# Mutating a nanobody against HisH

The target is bacterial imidazole glycerol phosphate synthase subunit HisH.

Target sequence: MTSPEGQRGTIGVLHPDSGNITSICDALARLDRPYRLMREPDMDGIDQLLLPGQGRFGAVMRFLHRHGWVEVLRDWVAADRPLLGICVGMQVLFASSEEDEDPGLGIFPGRVELLRAPKRPMMGWVPITWRQGDLPPGTAYFVNSFVVHESEHAIATVTYGAPFAAAVARGNTIAFQFHPEKSGAWGKELLATCLI

Starting nanobody, numbered sequentially along the chain: EVQLVESGGGLVQPGGSLRLSCAASGFTFRLFSMSWVRQAPGKGLEWVATISERGDKTDYVDSVKGRFTISRDNAKKSLYLQMNSLRAEDTAVYYCAKGDGRDLEFDYRGQGTLVTVSS

This is the structural model for those sequences.
């Protein structure tokens, strides 16, 4: 259910045990966006979900199972309700990862794989050019050893050793391998566009 | 499948106002700029206005500047055109278009809604 006309809806920010979410919370506050940190799926008043990017693939998936999030997230996406994933939050939307044996949410087909590059993790700023959408280009901060190399849902691709999906979207589900909350003014504008 | 459904057209006297709406589905609405284009009877398509993804940047054809206001609501996946001080030359079928319509090259458009400005 959406918020009353003229009011921005509340963002549910999932808070896995192993994550530092200070940067994303600071970004939401600077955007004047109301949010609630969620360990449990208490969905009253929540209009959109944010799955932040901290921790290992398996640790996040075990958190999601332990706290009853898996079916809630699958149902949320099946109902085409807004979800934004960041870094590992993008990765868990896929079926599996080489990082851990835990299965992913399987919302997107495909597998997260070790980055095919001479140096891992990749750490630094990489230009983003969008395949889809009319979003402005910019420079995004990456810090990751695992990626999705190919996806039919990719809306941006970058190359670091080999090409990989920097962002995916299907319906109201959007996800980034990079950290927009750590990508300067451009990243904050991107968050402002992608959040409802 | 991408769908765009326009509404709000009708018959209005010169100097009057109308508000057009466009309901969007089948794509991630907030990632795309959106446009209004129009086609007057017996004429080709003319770009009218474009709005950025966030709604913070707008542009208009000169003939409607100061009279028309394009807006969007990303939560409702809707595009709007507020048309004030209407003139006979504004008579046209108005179409909602996905993307930047300035060069009339856009991915999709709807079926249109007719605006008739007549005394």
């Amino acid at each position: 259910m959406t918020s009353p006309e003229g009011q921005r809806g509340t963002i549910g920010v999932l808070h896995p045990d192993s994550g530092n979410i200070t940067s994303i919370c600071d970004a939401l506050a600077r955007l004047d966006r109301p949010y609630r940190l969620m360990r449990e799926p208490d969905m009253d008043g929540i209009d959109q979900l944010l799955l932040p990017g901290q921790g290992r693939f398996g640790a996040v998936m075990r958190f999601l199972h332990r706290h009853g999030w898996v079916e809630v997230l699958r149902d949320w996406v099946a109902a085409d309700r807004p979800l934004l994933g960041i870094c590992v939050g993008m990765q868990v939307l896929f079926a599996s990862s080489e990082e851990d044996e835990d299965p992913g949410l399987g919302i997107f087909p495909g597998r997260v794989e070790l980055l095919r590059a001479p140096k891992r993790p990749m750490m630094g700023w990489v230009p983003i050019t969008w395949r889809q959408g009319d979003l402005p280009p910019g420079t995004a901060y990456f810090v990751n050893s695992f990626v999705v190399h190919e996806s039919e849902h990719a809306i941006a691709t970058v190359t670091y050793g080999a090409p990989f999906a920097a962002a995916v979207a299907r319906g109201n589900t959007i996800a980034f391998q990079f950290h927009p909350e750590k990508s300067g003014a451009w990243g904050k504008e991107l968050l402002a566009t992608c959040l409802i | 499948e991408v769908q765009l459904v326009e509404s709000g057209g009708g018959l209005v006297q010169p100097g009057g106002s109308l508000r057009l709406s466009c309901a969007a589905s089948g794509f991630t609405f907030r990632l795309f700029s959106m446009s209004w284009v129009r086609q007057a009877p017996g004429k080709g398509l003319e770009w009218v206005a474009t709005i950025s993804e966030r709604g913070d940047k707008t542009d208009y054809v000169d003939s409607v500047k100061g009279r028309f206001t394009i807006s969007r609501d990303n939560a409702k996946k809707s595009l709007y055109l507020q048309m004030n001080s209407l003139r006979a030359e504004d008579t046209a079928v108005y179409y909602c278009a996905k993307g930047d319509g300035r060069d009339l090259e856009f991915d999709y458009r709807g079926q249109g809604t007719l605006v008739t400005v007549s005394s």

All structures and binding outcomes here are computed predictions, not laboratory measurements.

## CDR1 and CDR2 around target Asp134 and Ile174

Q: Round 1 makes E53Q. Binder Glu53 lies against target Asp134, which shares its negative charge, and hydrogen-bonds to the backbone of target Leu135. How does the mutant compare with the starting design?

A: It is predicted to outperform the start and becomes the running best. Gln53 still touches target Asp134, now hydrogen-bonds to that residue's backbone, and also reaches target Thr193. The neutral amide probably relieves charge repulsion while keeping a polar group of similar size.

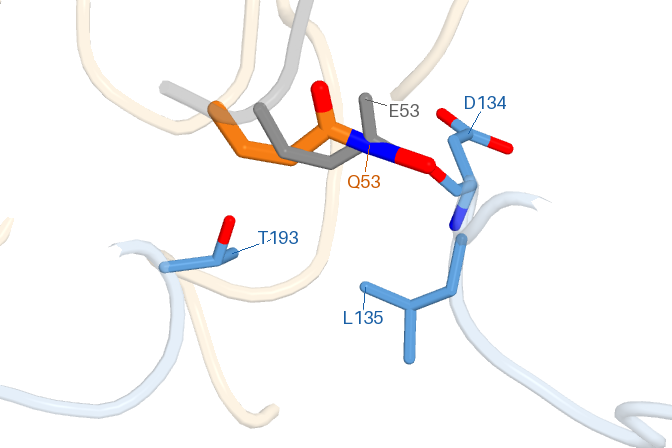
E53Q with target Asp134, Leu135 and Thr193, showing the old side chain in gray, the new one in orange and target residues in blue. Only one of the repeated predictions is pictured each time, with dashes for its possible hydrogen bonds; the text goes by what most predictions agree on, which may be fewer bonds.

Q: Round 2 combines L31N, Q53Y and R54V. Binder Leu31 shares a backbone hydrogen bond with target Asp134 and rests against target Leu135 and Ile174. Binder Gln53 contacts target Asp134 and Thr193, while binder Arg54 forms a salt bridge with target Glu189 and touches Ala192 and Thr193. Is this variant a downgrade from the running best?

A: Yes, a large predicted downgrade, and it is discarded. The variant cannot be placed reliably on the target. Losing both a hydrophobic contact and a salt bridge is a plausible cause, but the three mutations cannot be separated.

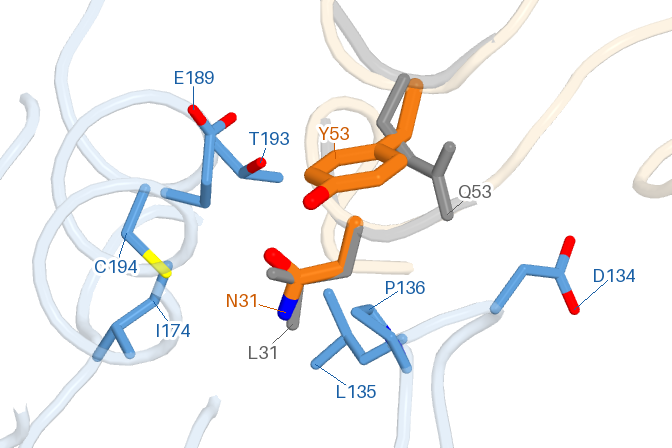
L31N and Q53Y, laid onto the earlier design's pose, with target Asp134, Leu135, Pro136, Ile174, Glu189, Thr193 and Cys194.

Q: Round 3 makes R30Y. Binder Arg30 hydrogen-bonds to target Asn172 and the backbone of Cys194, and lies along target Ile174, Cys194 and Ile196. How would you describe the impact on binding?

A: Strongly negative, by prediction, so Arg30 stays. No dependable binding pose emerges. A broad, rigid ring may not fit where the flexible arginine chain lies.

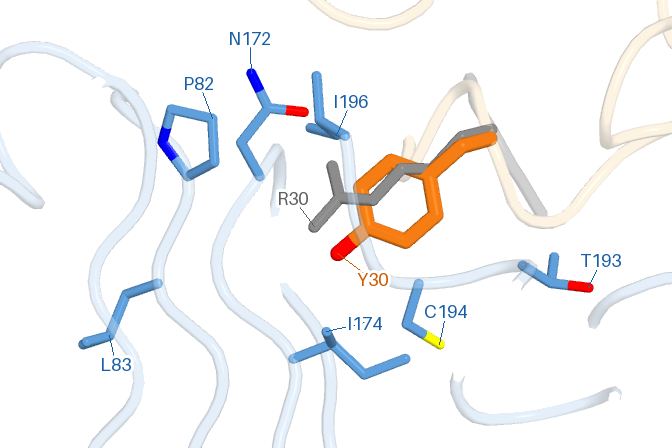
R30Y with target Pro82, Leu83, Asn172, Ile174, Thr193, Cys194 and Ile196.

Q: Round 4 combines R30V, S33K and G99H. Binder Arg30 has the contacts just described, Ser33 hydrogen-bonds to target Asp134 through both backbone and side chain, and binder Gly99 only grazes that aspartate. How does this variant compare with the running best?

A: It is predicted to underperform and is set aside. Val30 touches only target Thr193, Lys33 meets target Asp134 without the hydrogen bonds, and His99 remains marginal. Binder Thr28 and Ala75 pick up target Ala169 and Ile196 respectively, but binder Leu31 loses target Ile174. The lost bonds and packing probably outweigh the gains, though no single mutation can be blamed.

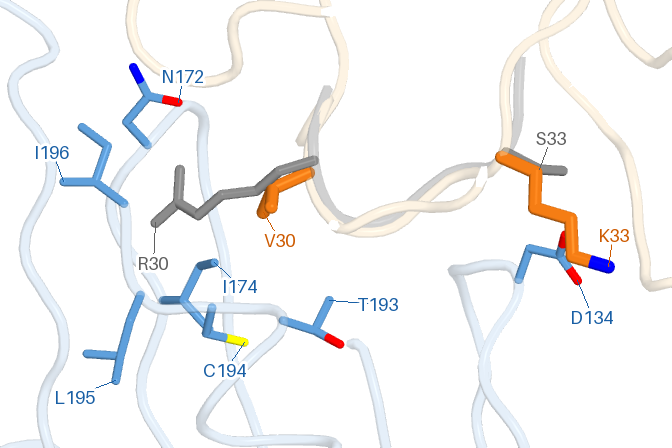
R30V and S33K with target Asp134, Asn172, Ile174, Thr193, Cys194, Leu195 and Ile196.

Q: Round 5 makes S33Y. Binder Ser33 holds target Asp134 through backbone and hydroxyl hydrogen bonds. Should this variant be considered a downgrade?

A: No, it is a predicted upgrade, and S33Y joins the running best. Tyr33 keeps the backbone bond and trades the side-chain bond for packing against target Asp134. The surface covered by the ring may be worth more than serine's hydrogen bond.

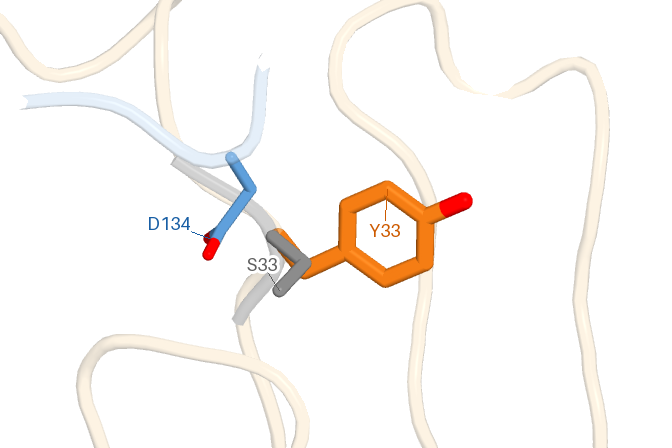
S33Y with target Asp134.

Q: Round 6 combines T28H, R30Y and Y33H. Binder Thr28 hydrogen-bonds to the backbone of target Gly171 and touches Ile174. Binder Arg30 spans target Asn172, Ile174, Cys194 and Ile196, and binder Tyr33 sits against target Asp134. What is the impact on binding?

A: The prediction is strongly negative, and none of the three is kept. The modelled pose is too uncertain to read contacts from. R30Y did similar damage alone and may be enough to explain this, so the histidines cannot be judged.

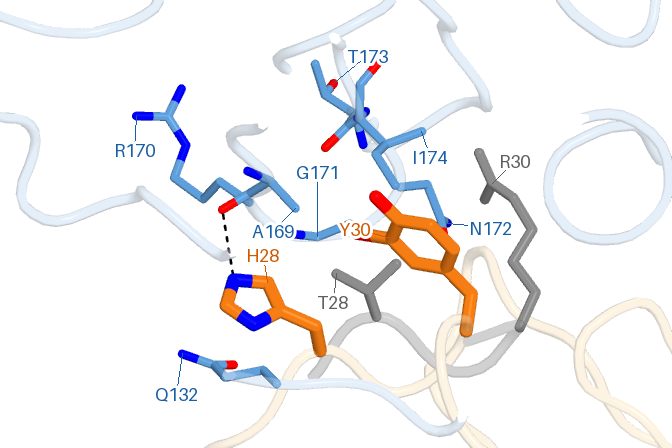
R30Y and T28H with target Gln132, Ala169, Arg170, Gly171, Asn172, Thr173 and Ile174.

## CDR3, the periphery and the patch around target Cys194

Q: Round 7 makes D100S. Binder Asp100, in CDR3, only brushes target Asp134. How does the mutant compare with the running best?

A: It is expected to roughly match it and is not adopted. Ser100 has no lasting target contact. Unlike Glu53, this binder acid is probably too peripheral for its charge to matter.

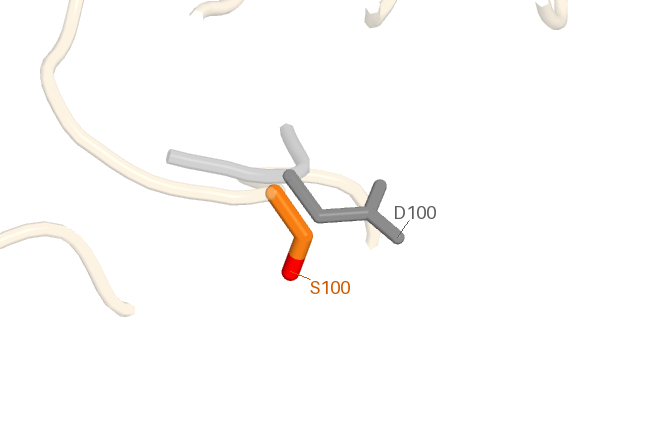
D100S, with no target residue close enough to draw.

Q: Round 8 makes R30M. Binder Arg30 hydrogen-bonds to target Asn172 and Cys194 while lying across target Ile174, Cys194 and Ile196. Is this variant a downgrade from the running best?

A: No, it is a predicted upgrade and is carried forward. Met30 gives up the hydrogen bonds and nestles against target Asn172, Ile174 and Cys194, while binder Ala75 gains contact with target Ile196. This largely nonpolar patch seems to suit a long, flexible chain, which arginine and methionine have and tyrosine and valine lack. Methionine may also avoid the cost of partly burying a charge.

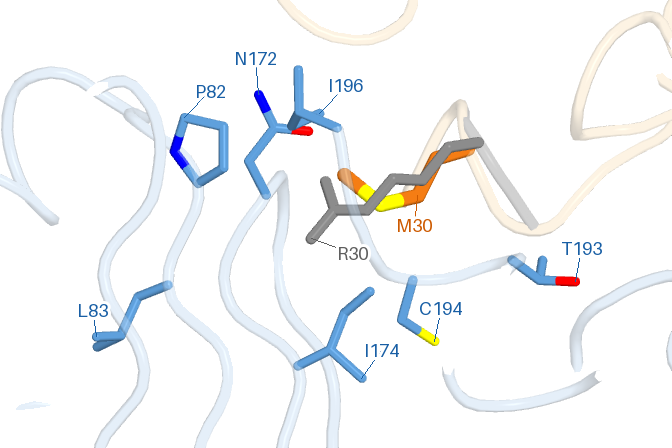
R30M with target Pro82, Leu83, Asn172, Ile174, Thr193, Cys194 and Ile196.

Q: Round 9 makes L104G. Binder Leu104, in CDR3, has no consistent contact with the target. How would you describe the impact on binding?

A: Negligible, by prediction, so the running best is unchanged. Gly104 does not engage the target either, which probably explains the result.

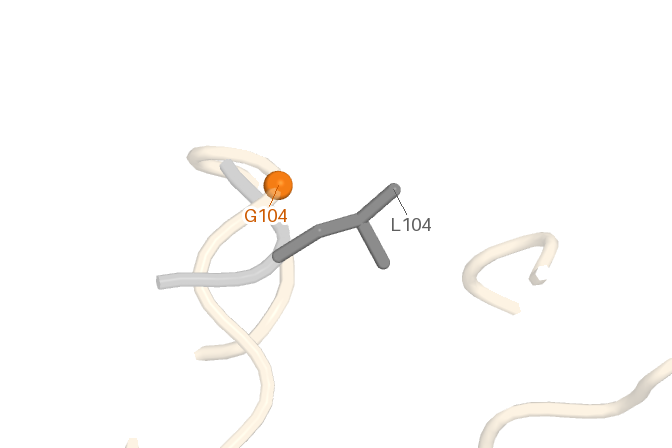
L104G, with no target residue near enough to show.

Q: Round 10 combines K57D, G101A and L104G. None of binder Lys57, Gly101 and Leu104 keeps in contact with the target. How does this variant compare with the running best?

A: It is predicted to outperform it, and all three mutations are kept. The new residues also lack stable target contacts, but the backbone of binder Ala75 gains a hydrogen bond to target Asn172. Contacts at the mutated sites do not explain the gain, so an indirect effect on loop shape or charge is possible. L104G alone was neutral, and the other two are untested singly.

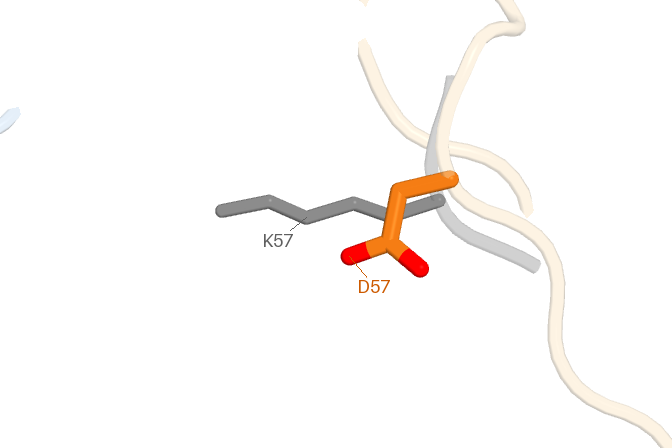
K57D, with no target residue within drawing distance.

## CDR1 and CDR2, from centre to rim

Q: Round 11 makes Q53K. Binder Gln53 hydrogen-bonds to the backbone of target Asp134 and touches Thr193. Should this variant be considered a downgrade?

A: Yes, a predicted downgrade, so Gln53 stays. Lys53 keeps both interactions and adds target Leu135, so the contacts do not account for the loss. Since glutamine beats both glutamate and lysine, the site may disfavor a charge of either sign.

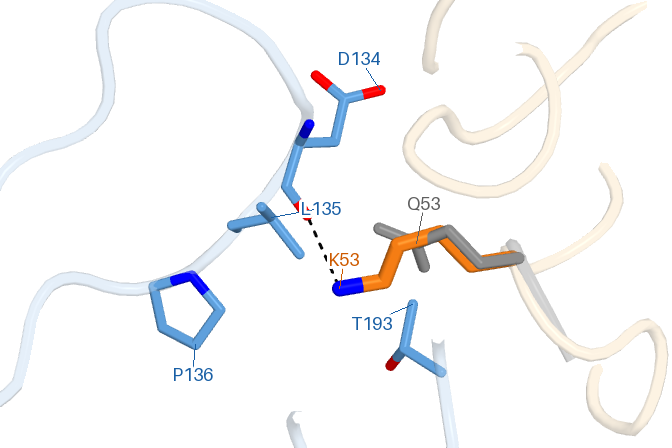
Q53K with target Asp134, Leu135, Pro136 and Thr193.

Q: Round 12 makes F27Y. Binder Phe27 has only glancing contact with target Gly171. What is the impact on binding?

A: The predicted impact is negligible, and Phe27 is retained. Tyr27 skims target Gly171 in the same way, and its added hydroxyl apparently finds no partner on the target.

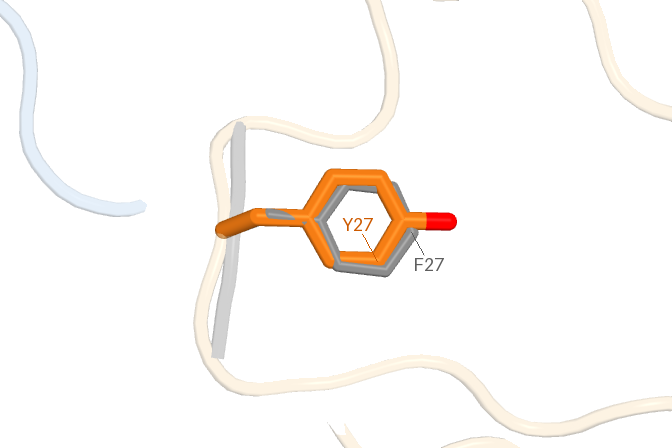
F27Y, with no target residue close enough to draw.

Q: Round 13 makes L31H. Binder Leu31 pairs its backbone with that of target Asp134 and sets its side chain against target Leu135 and Ile174. How does the mutant compare with the running best?

A: It is predicted to fall far short and is dropped. The binder no longer settles into a trustworthy pose. A polar ring probably suits these hydrophobic target residues poorly, which also fits the result for the variant containing L31N.

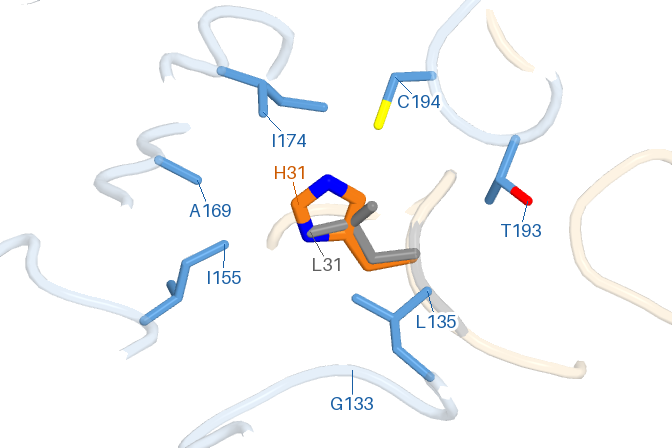
L31H, laid onto the earlier design's pose, with target Gly133, Leu135, Ile155, Ala169, Ile174, Thr193 and Cys194.

Q: Round 14 makes G55V. Binder Gly55 just grazes target Thr2. Is this variant a downgrade from the running best?

A: No, it is essentially a lateral move in the prediction, and it is not kept. Val55 touches target Thr2 just as lightly, suggesting that there is room here but little to grip.

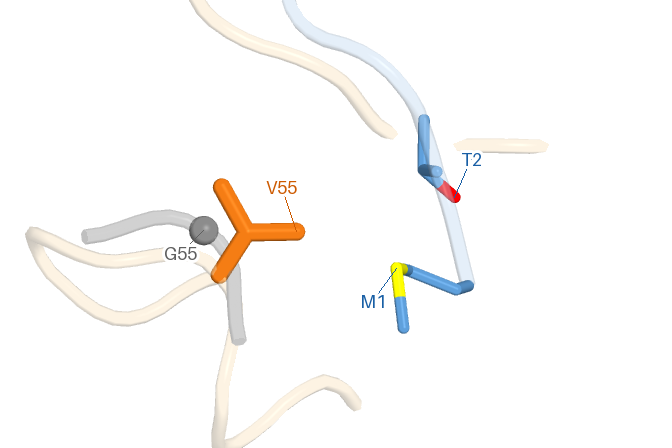
G55V with target Met1 and Thr2.

Q: Round 15 combines T28H, Q53L and R54L. Binder Thr28 hydrogen-bonds to the backbone of target Gly171 and touches Ala169 and Ile174. Binder Gln53 bonds to the backbone of target Asp134, binder Arg54 pairs with target Glu189, and both touch target Thr193. How would you describe the impact on binding?

A: Strongly negative, by prediction, and the running best stands. The binder shifts on the target. His28 keeps the Gly171 bond and contacts target Gln132, Ala169 and Arg170. Leu53 retains only target Thr193, and Leu54 moves to target Cys194, Leu195 and Ile196.

Elsewhere, binder Leu31 trades target Leu135 for Gln132 and Ile155, and binder Asp56 gains a salt bridge to target Arg8. Binder Met30 loses target Cys194, and binder Ala75 loses its bond to target Asn172. The polar links from CDR2 may be what holds the original pose, though no mutation is isolated here.

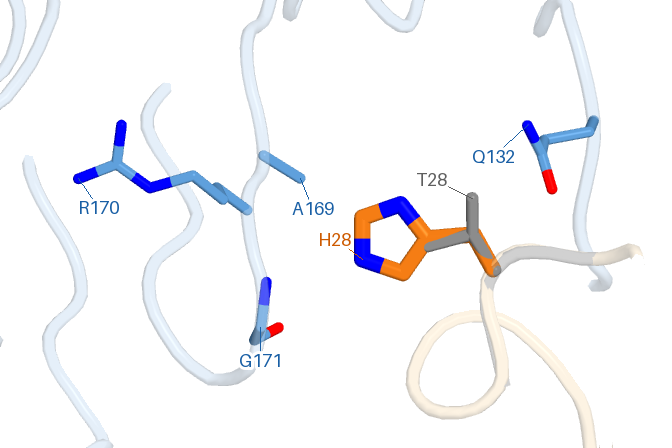
T28H, with the old binder laid onto the new pose, beside target Gln132, Ala169, Arg170 and Gly171.

Q: Round 16 makes G55S. Binder Gly55 has only faint contact with target Thr2. How does the mutant compare with the running best?

A: It is expected to roughly match it and is not adopted. Ser55 makes no persistent target contact, although binder Met30 gains target Ile196. As with valine, position 55 seems too peripheral to matter much.

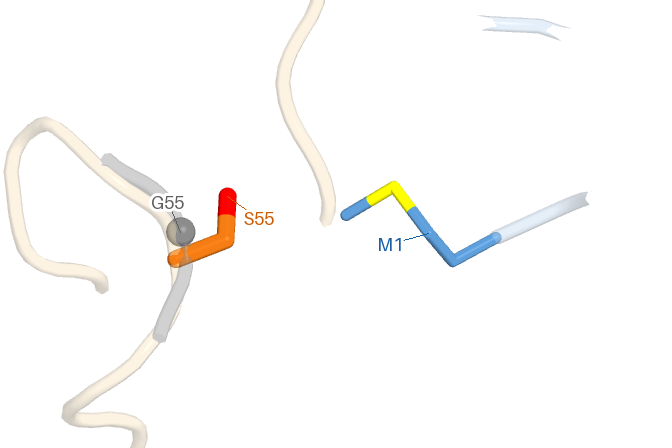
G55S with target Met1.

## The whole interface

The best design overall comes from round 10 and carries R30M, S33Y, E53Q, K57D, G101A and L104G. It is predicted to bind far better than the start, with a confidently modelled interface.

Final sequence: EVQLVESGGGLVQPGGSLRLSCAASGFTFMLFYMSWVRQAPGKGLEWVATISQRGDDTDYVDSVKGRFTISRDNAKKSLYLQMNSLRAEDTAVYYCAKGDARDGEFDYRGQGTLVTVSS

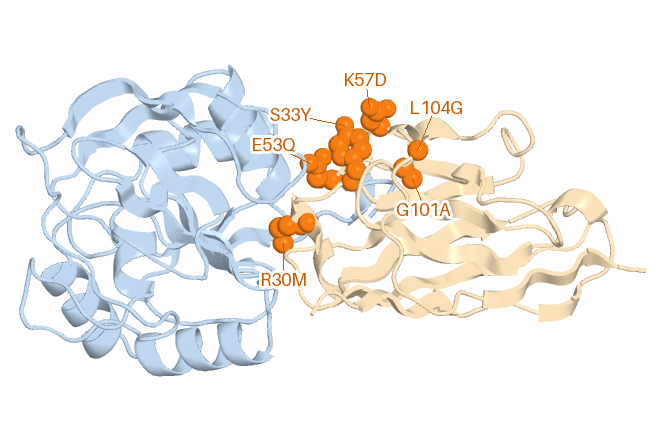
The final complex, with the target in pale blue, the binder in pale orange and side chains that differ from the start as orange spheres.

The predictions favor an interface carried by CDR1 and CDR2. In CDR1, they favor hydrophobic leucine at 31 against target Leu135 and Ile174, flexible methionine at 30 against target Ile174 and Cys194, and tyrosine at 33 against target Asp134. The backbones of binder residues 31 and 33 also hydrogen-bond to that aspartate. In CDR2, they favor neutral, polar glutamine at 53.

The best design also keeps Thr28 bonded to target Gly171 and Arg54 paired with target Glu189, though these binder residues were changed only in combinations. Further contacts, untested by mutation, join binder Phe32 to target Gln132 and Gly133, binder Ala75 to target Asn172 and Ile196, and binder Lys77 to target Asp80. The single mutations tried at binder positions 27, 55, 100 and 104 make little predicted difference, while K57D, G101A and L104G help as a group.

In the binder, the predictions disfavor tyrosine at 30, a polar side chain at 31, a charge at 53, and combinations that remove the polar contacts of 53 and 54 together.